The target is a DUF6036 domain-containing protein from Sulfurihydrogenibium.

Target sequence: MNDKEKILELLKQFVIEKKEPLELILVGALALPFYDVEFRFTYDLDAEIQQGNIEDLYFYLKSKGFESDLSENVSGWSVISMPSGYRERSQIVYQSDLLTIKILSPEDYIIMKLRRGTTQDIEDALAVAKTKKVKKQDLDVLYEKVLKESIKDTALFNFKKIYALFINELLKRQ

Starting minibinder sequence: QSLEDLFDEMMEVVDEAYDEEKLDSEEAANYYDLLLEIFEDEDEEFREIFFDLIEEMIEDLEERISQ

The predicted pose of the binder on its target:
Amino acid sequence: MNDKEKILELLKQFVIEKKEPLELILVGALALPFYDVEFRFTYDLDAEIQQGNIEDLYFYLKSKGFESDLSENVSGWSVISMPSGYRERSQIVYQSDLLTIKILSPEDYIIMKLRRGTTQDIEDALAVAKTKKVKKQDLDVLYEKVLKESIKDTALFNFKKIYALFINELLKRQ
Amino acid sequence: QSLEDLFDEMMEVVDEAYDEEKLDSEEAANYYDLLLEIFEDEDEEFREIFFDLIEEMIEDLEERISQ
């Protein structure tokens, strides 16, 4: 069973057992298979929950050996906001009566990773950019939204540093 | 103007912004930490990026001081 199928079966089993609707945007490393990025499977599921019981999902995932970060608002995970409209740009990768799984647009995923900007975050963002053929000009549109919508302080200047370094590396690989 | 000169100028502007109460002690420390990270990155490839970033921070802090 490939990585996409493992994630789908995990979440399908949840809605079958609980008989509760679940709608989420999958973020973090477990989203990578849905961008066709080859990545070692991880037992750490991070998501924005748009509909569903966060506590039930948390304990279900824990019972399956997963750690998880679940929230109604992944923009609020950082002082650097997600660019406005990221939920509308999200893409459905699976849908049934009780289960809707979304991922961020490739550009939004990259921005999300650059908010923290660890070495692994940069590697993930570069891999998505390569596989999905993300262009600097499309990233710049979202970057400018982040600049307008975030508080101007050292966190924002650090984000600008990370973005500039990321774009430099992206262009080198093209 | 060299990156080292610009770094020195930035440190002075952070100190002035703190003295003028445009930054609190935590904010000033955060600027110092960011500047140390930039300084410790010895990659010549990034020199212009860091120069432009520091110039922008100086301009922002000088605007705050003038208000």

All structures and binding outcomes described here were computed rather than measured.

## Variant 1: position 53

The first mutation changed binder leucine 53 to tyrosine in helix 3, where the leucine lay against target Lys161. Predicted affinity was far lower than for the starting design, which remained the baseline. The variant could not be placed reliably on the target. A longer, rigid ring with a polar tip may not have fitted beside the lysine.

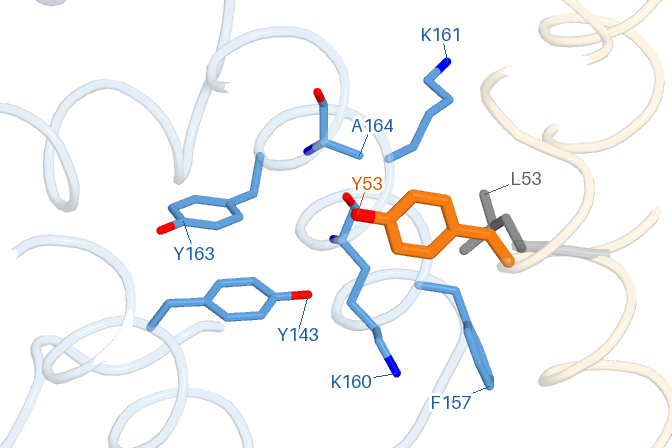
Leucine 53 to tyrosine, overlaid on the earlier pose near target Phe157, Lys160, Lys161 and Ala164, with the old side chain gray, the new one orange and target residues blue. Here and below, any dashes link polar atoms that lie close in one sampled model; the text follows the consensus of the predictions, so the two can differ.

## Variant 2: positions 34, 56 and 57

This variant changed binder leucine 34 to arginine, glutamate 56 to glutamine and methionine 57 to alanine. All three original residues touched target Phe157; Leu34 also met target Asn158, and Glu56 formed a salt bridge with target Lys160. The combination underperformed badly in silico, and its binding mode was uncertain. Lost nonpolar cover for the ring and added positive charge near the target's lysines were both plausible causes.

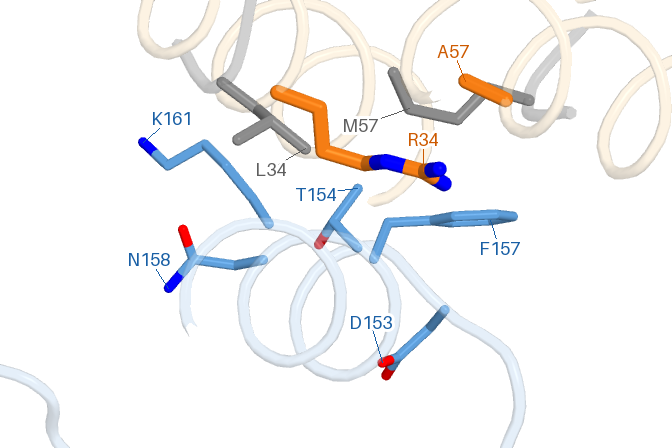
Leucine 34 to arginine and methionine 57 to alanine, overlaid on the earlier pose near target Thr154, Phe157, Asn158 and Lys161.

## Variant 3: position 50

Binder phenylalanine 50, which rested on target Lys161 and Leu165, was changed to alanine. Predicted affinity fell sharply. The alanine made no lasting contact, and although binder Phe46 now reached Lys161, binder Leu34 lost target Phe157 and binder Ile49 lost target Asn168. The ring probably both covered a nonpolar patch and held neighboring contacts in place.

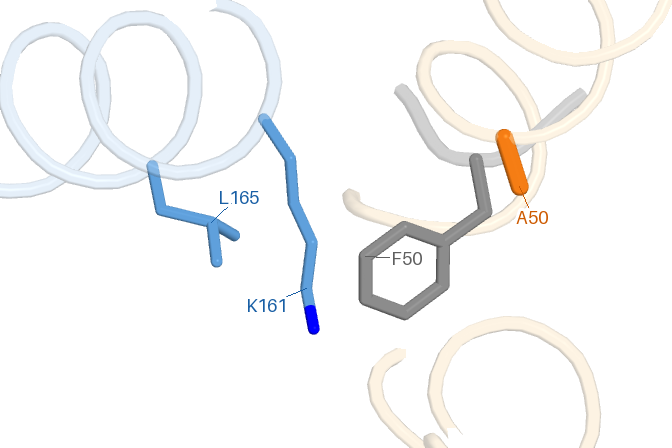
Phenylalanine 50 to alanine, with target Lys161 and Leu165.

## Variant 4: position 31

In helix 2, binder tyrosine 31 was changed to histidine. The tyrosine had leaned against target Thr154. This variant greatly underperformed the baseline in silico, with no dependable placement on the target. Histidine is smaller and more polar, so it may have covered the threonine less well or weakened the binder's own packing.

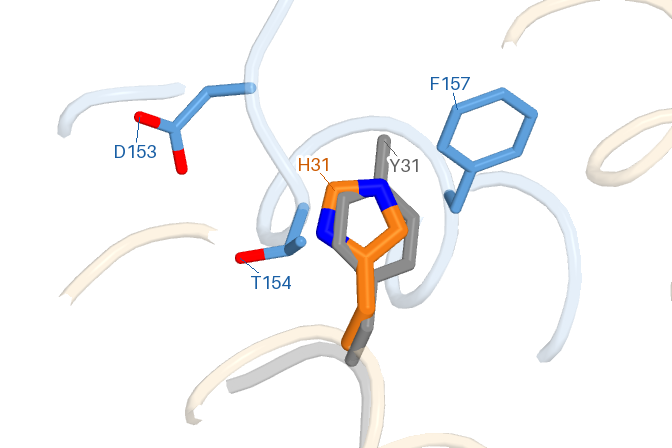
Tyrosine 31 to histidine, with target Asp153, Thr154 and Phe157.

## Variant 5: position 57

Binder methionine 57 to leucine altered a helix 3 residue that contacted target Phe157. Predicted affinity was much lower, and the modelled arrangement was unreliable. Both side chains are hydrophobic, which suggested that shape mattered: a flexible, unbranched methionine may fit around the ring where a branched leucine cannot.

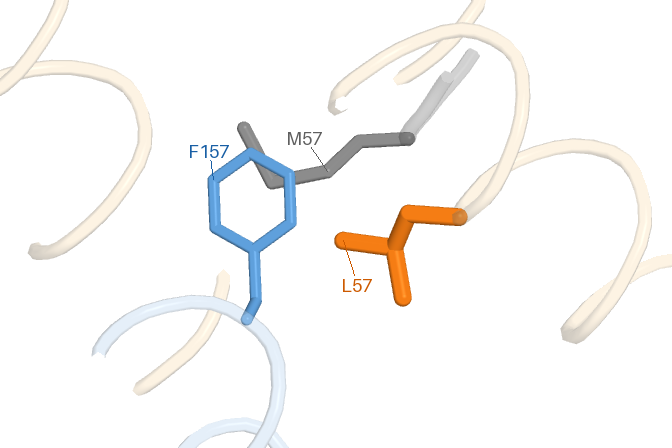
Methionine 57 to leucine, with target Phe157.

## Variant 6: positions 34, 60 and 64

Binder leucine 34 was changed to serine, aspartate 60 to glycine and arginine 64 to glutamate. Leu34 had touched target Phe157 and Asn158. Asp60 had touched Phe157 and paired with target Lys152, which Arg64 only grazed. The variant underperformed by a wide margin in silico and had no well-defined position on the target. Serine and glycine offered little surface for Phe157, and glycine can destabilize a helix, but the individual effects could not be separated.

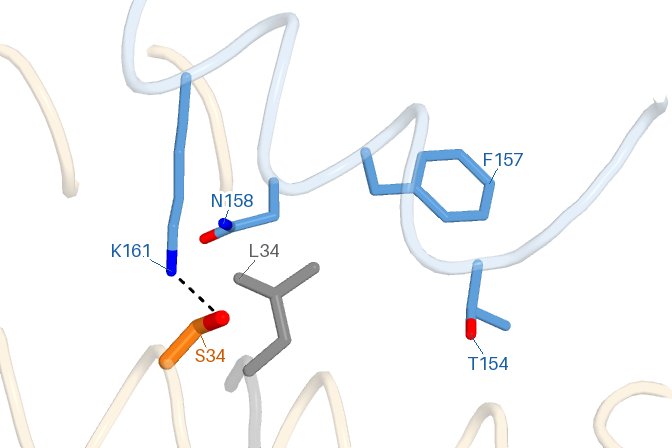
Leucine 34 to serine, with target Thr154, Phe157, Asn158 and Lys161.

## Variant 7: position 45

The mutation was binder glutamate 45 to asparagine. This helix 3 glutamate hydrogen-bonded to target Asn168 and formed a salt bridge with target Lys172. Predicted affinity came out lower. Asn45 held no persistent contact, and binder Ile49 lost its contacts with target Leu165 and Asn168. The shorter, neutral side chain apparently could not secure this end of the interface.

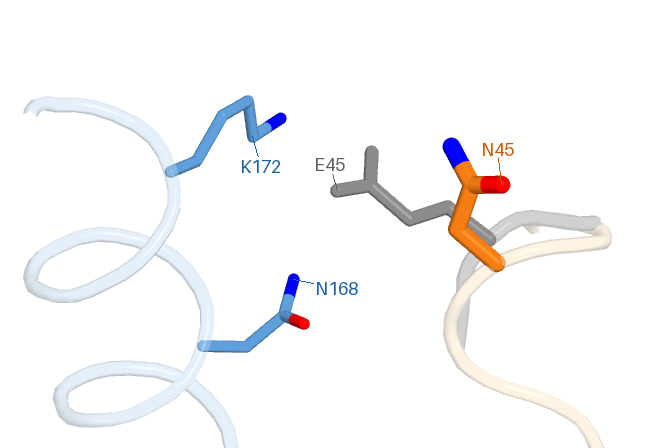
Glutamate 45 to asparagine, with target Asn168 and Lys172.

## Variant 8: positions 31, 46 and 60

This variant combined binder tyrosine 31 to glutamine, phenylalanine 46 to leucine and aspartate 60 to methionine. On the target, Tyr31 had touched Thr154, Phe46 had touched Leu165, and Asp60 had touched Phe157 while pairing with Lys152. Predicted affinity dropped steeply.

Gln31 still met Thr154, Leu46 met Leu165 and Asn168, and Met60 kept Phe157 but lost Lys152. Binder Asp43 gained a salt bridge to target Lys172, while binder Glu45 lost its hydrogen bond to Asn168 and binder Asn30 left Thr154. The rearranged interface seemed a poorer fit, though no single mutation could be blamed.

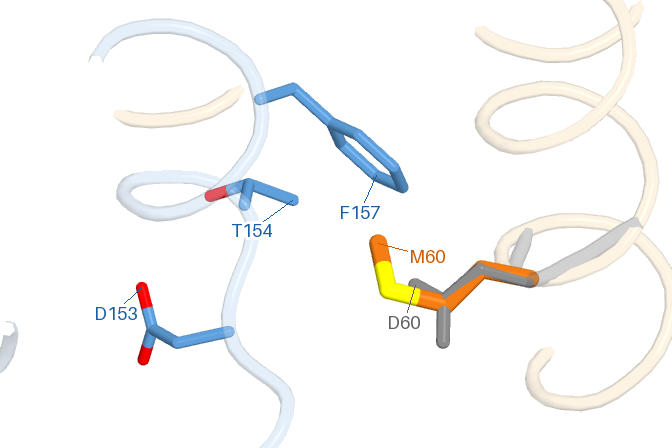
Aspartate 60 to methionine, with the old binder overlaid on the new pose near target Asp153, Thr154 and Phe157.

## Variant 9: position 45

Binder glutamate 45, the partner of target Asn168 and Lys172, was changed to aspartate. The variant underperformed in silico. Asp45 only brushed Lys172 and formed neither the salt bridge nor the hydrogen bond. Since the charge was preserved, this result and the asparagine variant together suggested that glutamate's extra reach was important.

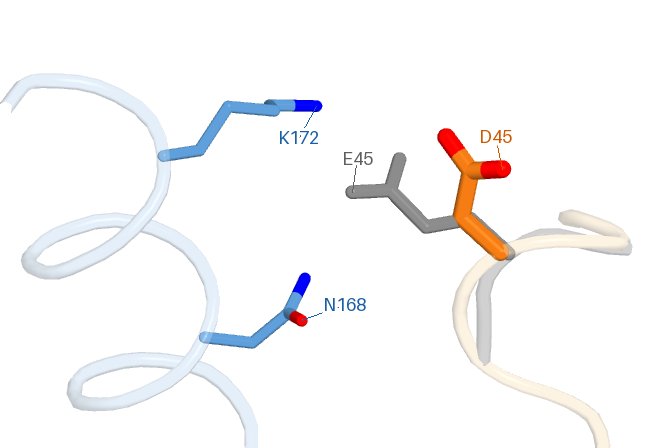
Glutamate 45 to aspartate, with target Asn168 and Lys172.

## Variant 10: position 27

Binder glutamate 27 to aspartate shortened a helix 2 side chain that had only glancing contact with target Thr154. Predicted affinity was essentially unchanged, and the baseline was kept. Asp27 was equally peripheral, so length probably mattered little here.

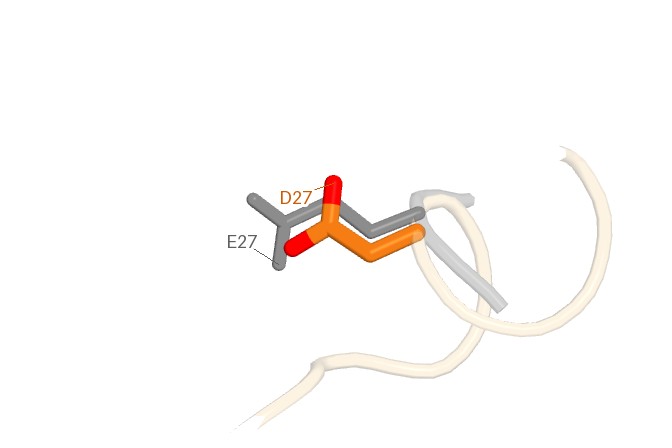
Glutamate 27 to aspartate, with no target residue close enough to draw.

## Variant 11: positions 24, 37 and 60

The mutations were binder aspartate 24 to serine, glutamate 37 to aspartate and aspartate 60 to phenylalanine. Asp24 sat in a loop without regular target contact, Glu37 formed a salt bridge with target Lys161, and Asp60 paired with target Lys152 and touched target Phe157. The variant outperformed the baseline in silico and replaced it, carrying all three mutations forward.

Ser24 stayed off the target, and Asp37 only skimmed Lys161, which binder Ile38 now contacted. Phe60 lay against Phe157 and Lys152. Aromatic contact with the ring and the lysine's aliphatic stem may have outweighed the lost salt bridges, but none of these mutations was tested alone.

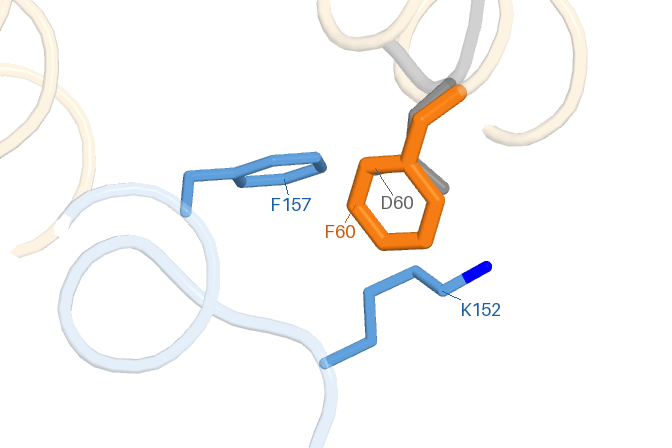
Aspartate 60 to phenylalanine, with target Lys152 and Phe157.

## Variant 12: positions 12, 46 and 54

On the new baseline, binder glutamate 12 was changed to aspartate, phenylalanine 46 to valine and isoleucine 54 to alanine. Only Phe46 had consistently touched the target, at Leu165. Predicted affinity was far lower, and no trustworthy complex emerged. Shrinking two hydrophobic residues in helix 3 may have loosened the binder's fold, so the loss could not be assigned to the Leu165 contact.

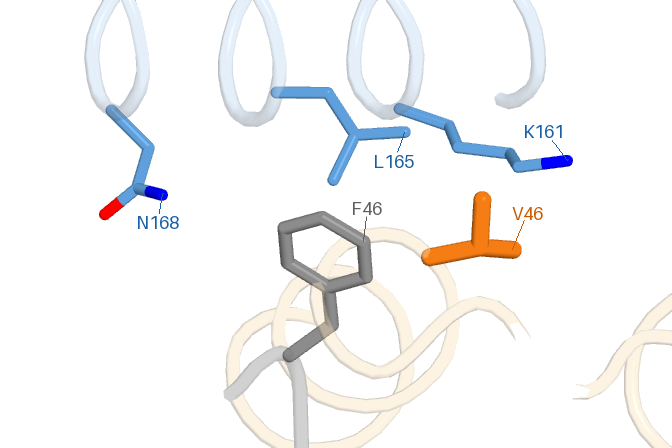
Phenylalanine 46 to valine, overlaid on the earlier pose near target Lys161, Leu165 and Asn168.

## Variant 13: position 30

Binder asparagine 30, a helix 2 neighbor of target Thr154, was changed to glutamate. The variant performed on a par with the baseline in silico and was not adopted. Glu30 kept the contact and added a hydrogen bond to Thr154. At the interface's edge, that bond may simply have replaced one to water.

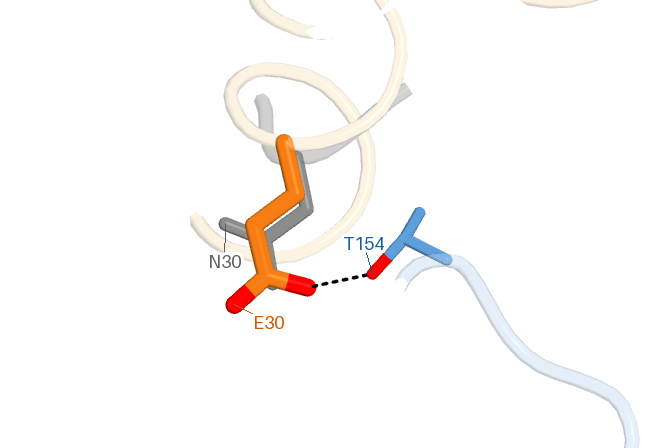
Asparagine 30 to glutamate, with target Thr154.

## Variant 14: positions 27, 34 and 60

This variant changed binder glutamate 27 to threonine, leucine 34 to valine and phenylalanine 60 to leucine. Glu27 had no stable target contact in this baseline. Leu34 met target Phe157 and Asn158, and Phe60 met Phe157 and target Lys152. The variant underperformed severely in silico, and its placement was uncertain. Smaller side chains around Phe157 may have left gaps, and threonine and valine are also relatively poor helix formers.

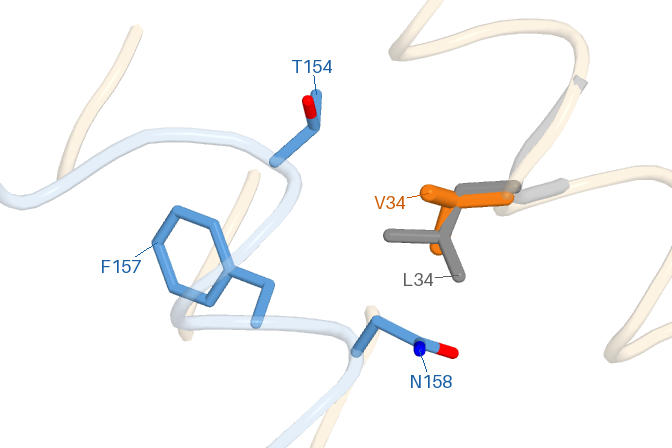
Leucine 34 to valine, overlaid on the earlier pose near target Thr154, Phe157 and Asn158.

## Variant 15: positions 31, 57 and 60

Binder tyrosine 31 was changed to threonine, methionine 57 to tryptophan and phenylalanine 60 to glutamate. All three original residues bordered target Phe157, with Tyr31 also touching target Thr154 and Phe60 target Lys152. A large fall in predicted affinity followed, without a credible binding mode. Removing two rings and adding a bulky one between them probably disrupted the fit around Phe157.

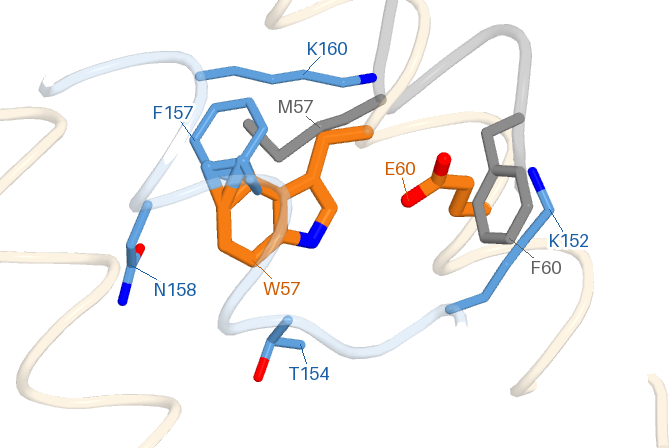
Methionine 57 to tryptophan and phenylalanine 60 to glutamate, with target Lys152, Thr154, Phe157, Asn158 and Lys160.

## Variant 16: positions 34, 45 and 57

The mutations were binder leucine 34 to glutamate, glutamate 45 to threonine and methionine 57 to glutamine. Leu34 and Met57 had contacted target Phe157, Leu34 also met target Asn158, and Glu45 had bonded to target Asn168 and Lys172. Predicted affinity was much lower than the baseline's.

Glu34 and Gln57 kept the original contacts, and Glu34 took over a salt bridge to target Lys161 from binder Asp41. Thr45 no longer engaged the target, and binder Ile49 lost target Ala164. Polar groups beside Phe157 and the missing Glu45 bonds could each have contributed.

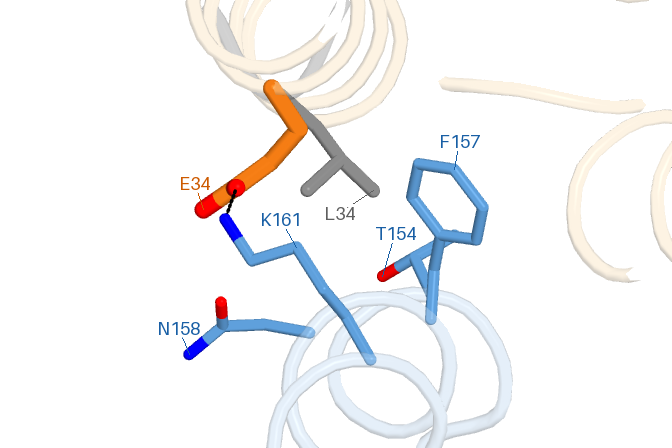
Leucine 34 to glutamate, with target Thr154, Phe157, Asn158 and Lys161.

## Variant 17: position 46

Binder phenylalanine 46, which sat against target Leu165, was changed to threonine. Predicted affinity stayed about level, and the baseline was retained. Thr46 made only marginal contact with Leu165, and binder Asp41 and Glu45 lost their polar bonds to the target. However, binder Glu42 reached Leu165 and binder Phe50 reached target Ala164, which may have compensated. The ring was therefore dispensable here, suggesting that the accompanying mutations contributed to the losses in variants 8 and 12.

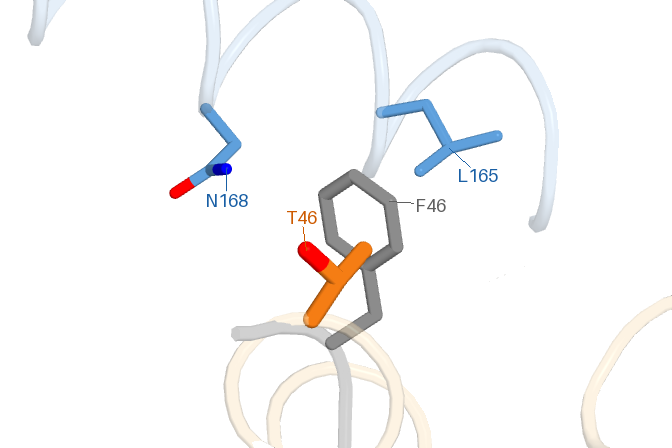
Phenylalanine 46 to threonine, with target Leu165 and Asn168.

## Variant 18: position 18

Binder tyrosine 18 to glutamate changed a helix 1 residue with no sustained target contact. The variant outperformed the baseline in silico and was carried forward. Glu18 also stayed clear of the target, so contacts did not explain the gain. Added negative charge may have complemented the lysine-rich site from a distance.

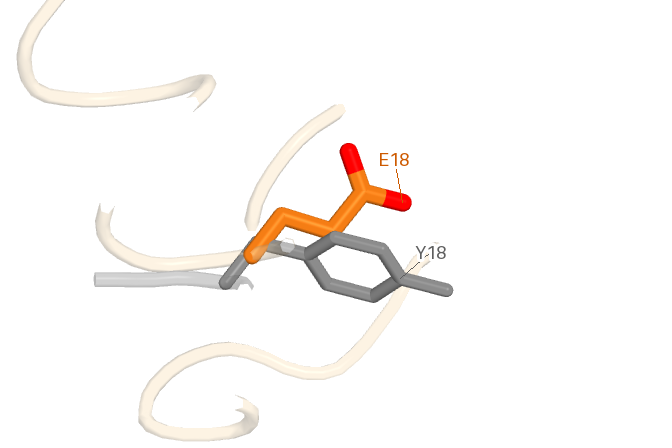
Tyrosine 18 to glutamate, with no target residue close enough to draw.

## The final design

Variant 18 was the best design overall, with higher predicted affinity than the start and a confidently modelled interface. It carried tyrosine 18 to glutamate, aspartate 24 to serine, glutamate 37 to aspartate and aspartate 60 to phenylalanine.

Final sequence: QSLEDLFDEMMEVVDEAEDEEKLSSEEAANYYDLLLDIFEDEDEEFREIFFDLIEEMIEFLEERISQ

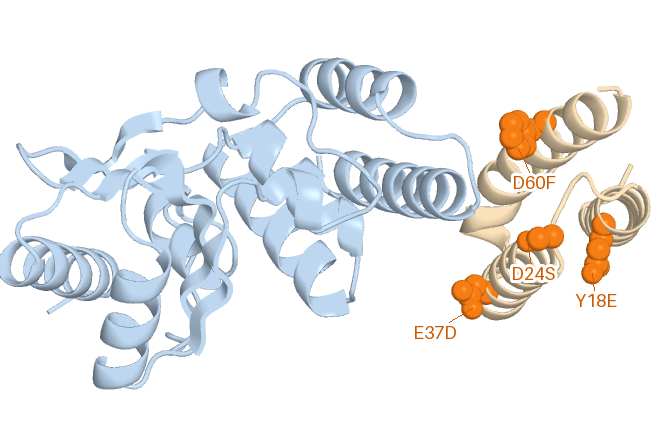
The final complex, with the target pale blue, the binder pale orange and side chains that differ from the start as orange spheres.

## What the predictions favored

The predictions favored close, largely nonpolar cover for target Phe157, supplied by binder Tyr31, Leu34, Met57 and Phe60. Tyr31 and Met57 were sensitive even to single, modest substitutions. The evidence for Leu34 and Phe60 came only from combined mutations. Along the same target helix, binder Phe50 and Leu53 lay against Lys161, while binder Ile49 covered Ala164, Leu165 and Asn168. Position 50 favored a large hydrophobic side chain, and position 53 favored leucine over tyrosine.

Acidic residues bordered this core. Position 45 favored glutamate, long enough to reach target Asn168 and Lys172, although the threonine 46 variant managed without those bonds. In the final model, binder Asp41 paired with target Lys161, and binder Glu56 with target Lys152 and Lys160. Binder positions 27, 30 and 46 each tolerated a substitution, and position 18 showed that gains could arise away from the interface.

The changes to avoid, by these predictions, were shrinking Phe50, enlarging Leu53, shortening Glu45, and replacing Tyr31, Leu34 or Met57 with smaller, more polar or differently shaped side chains.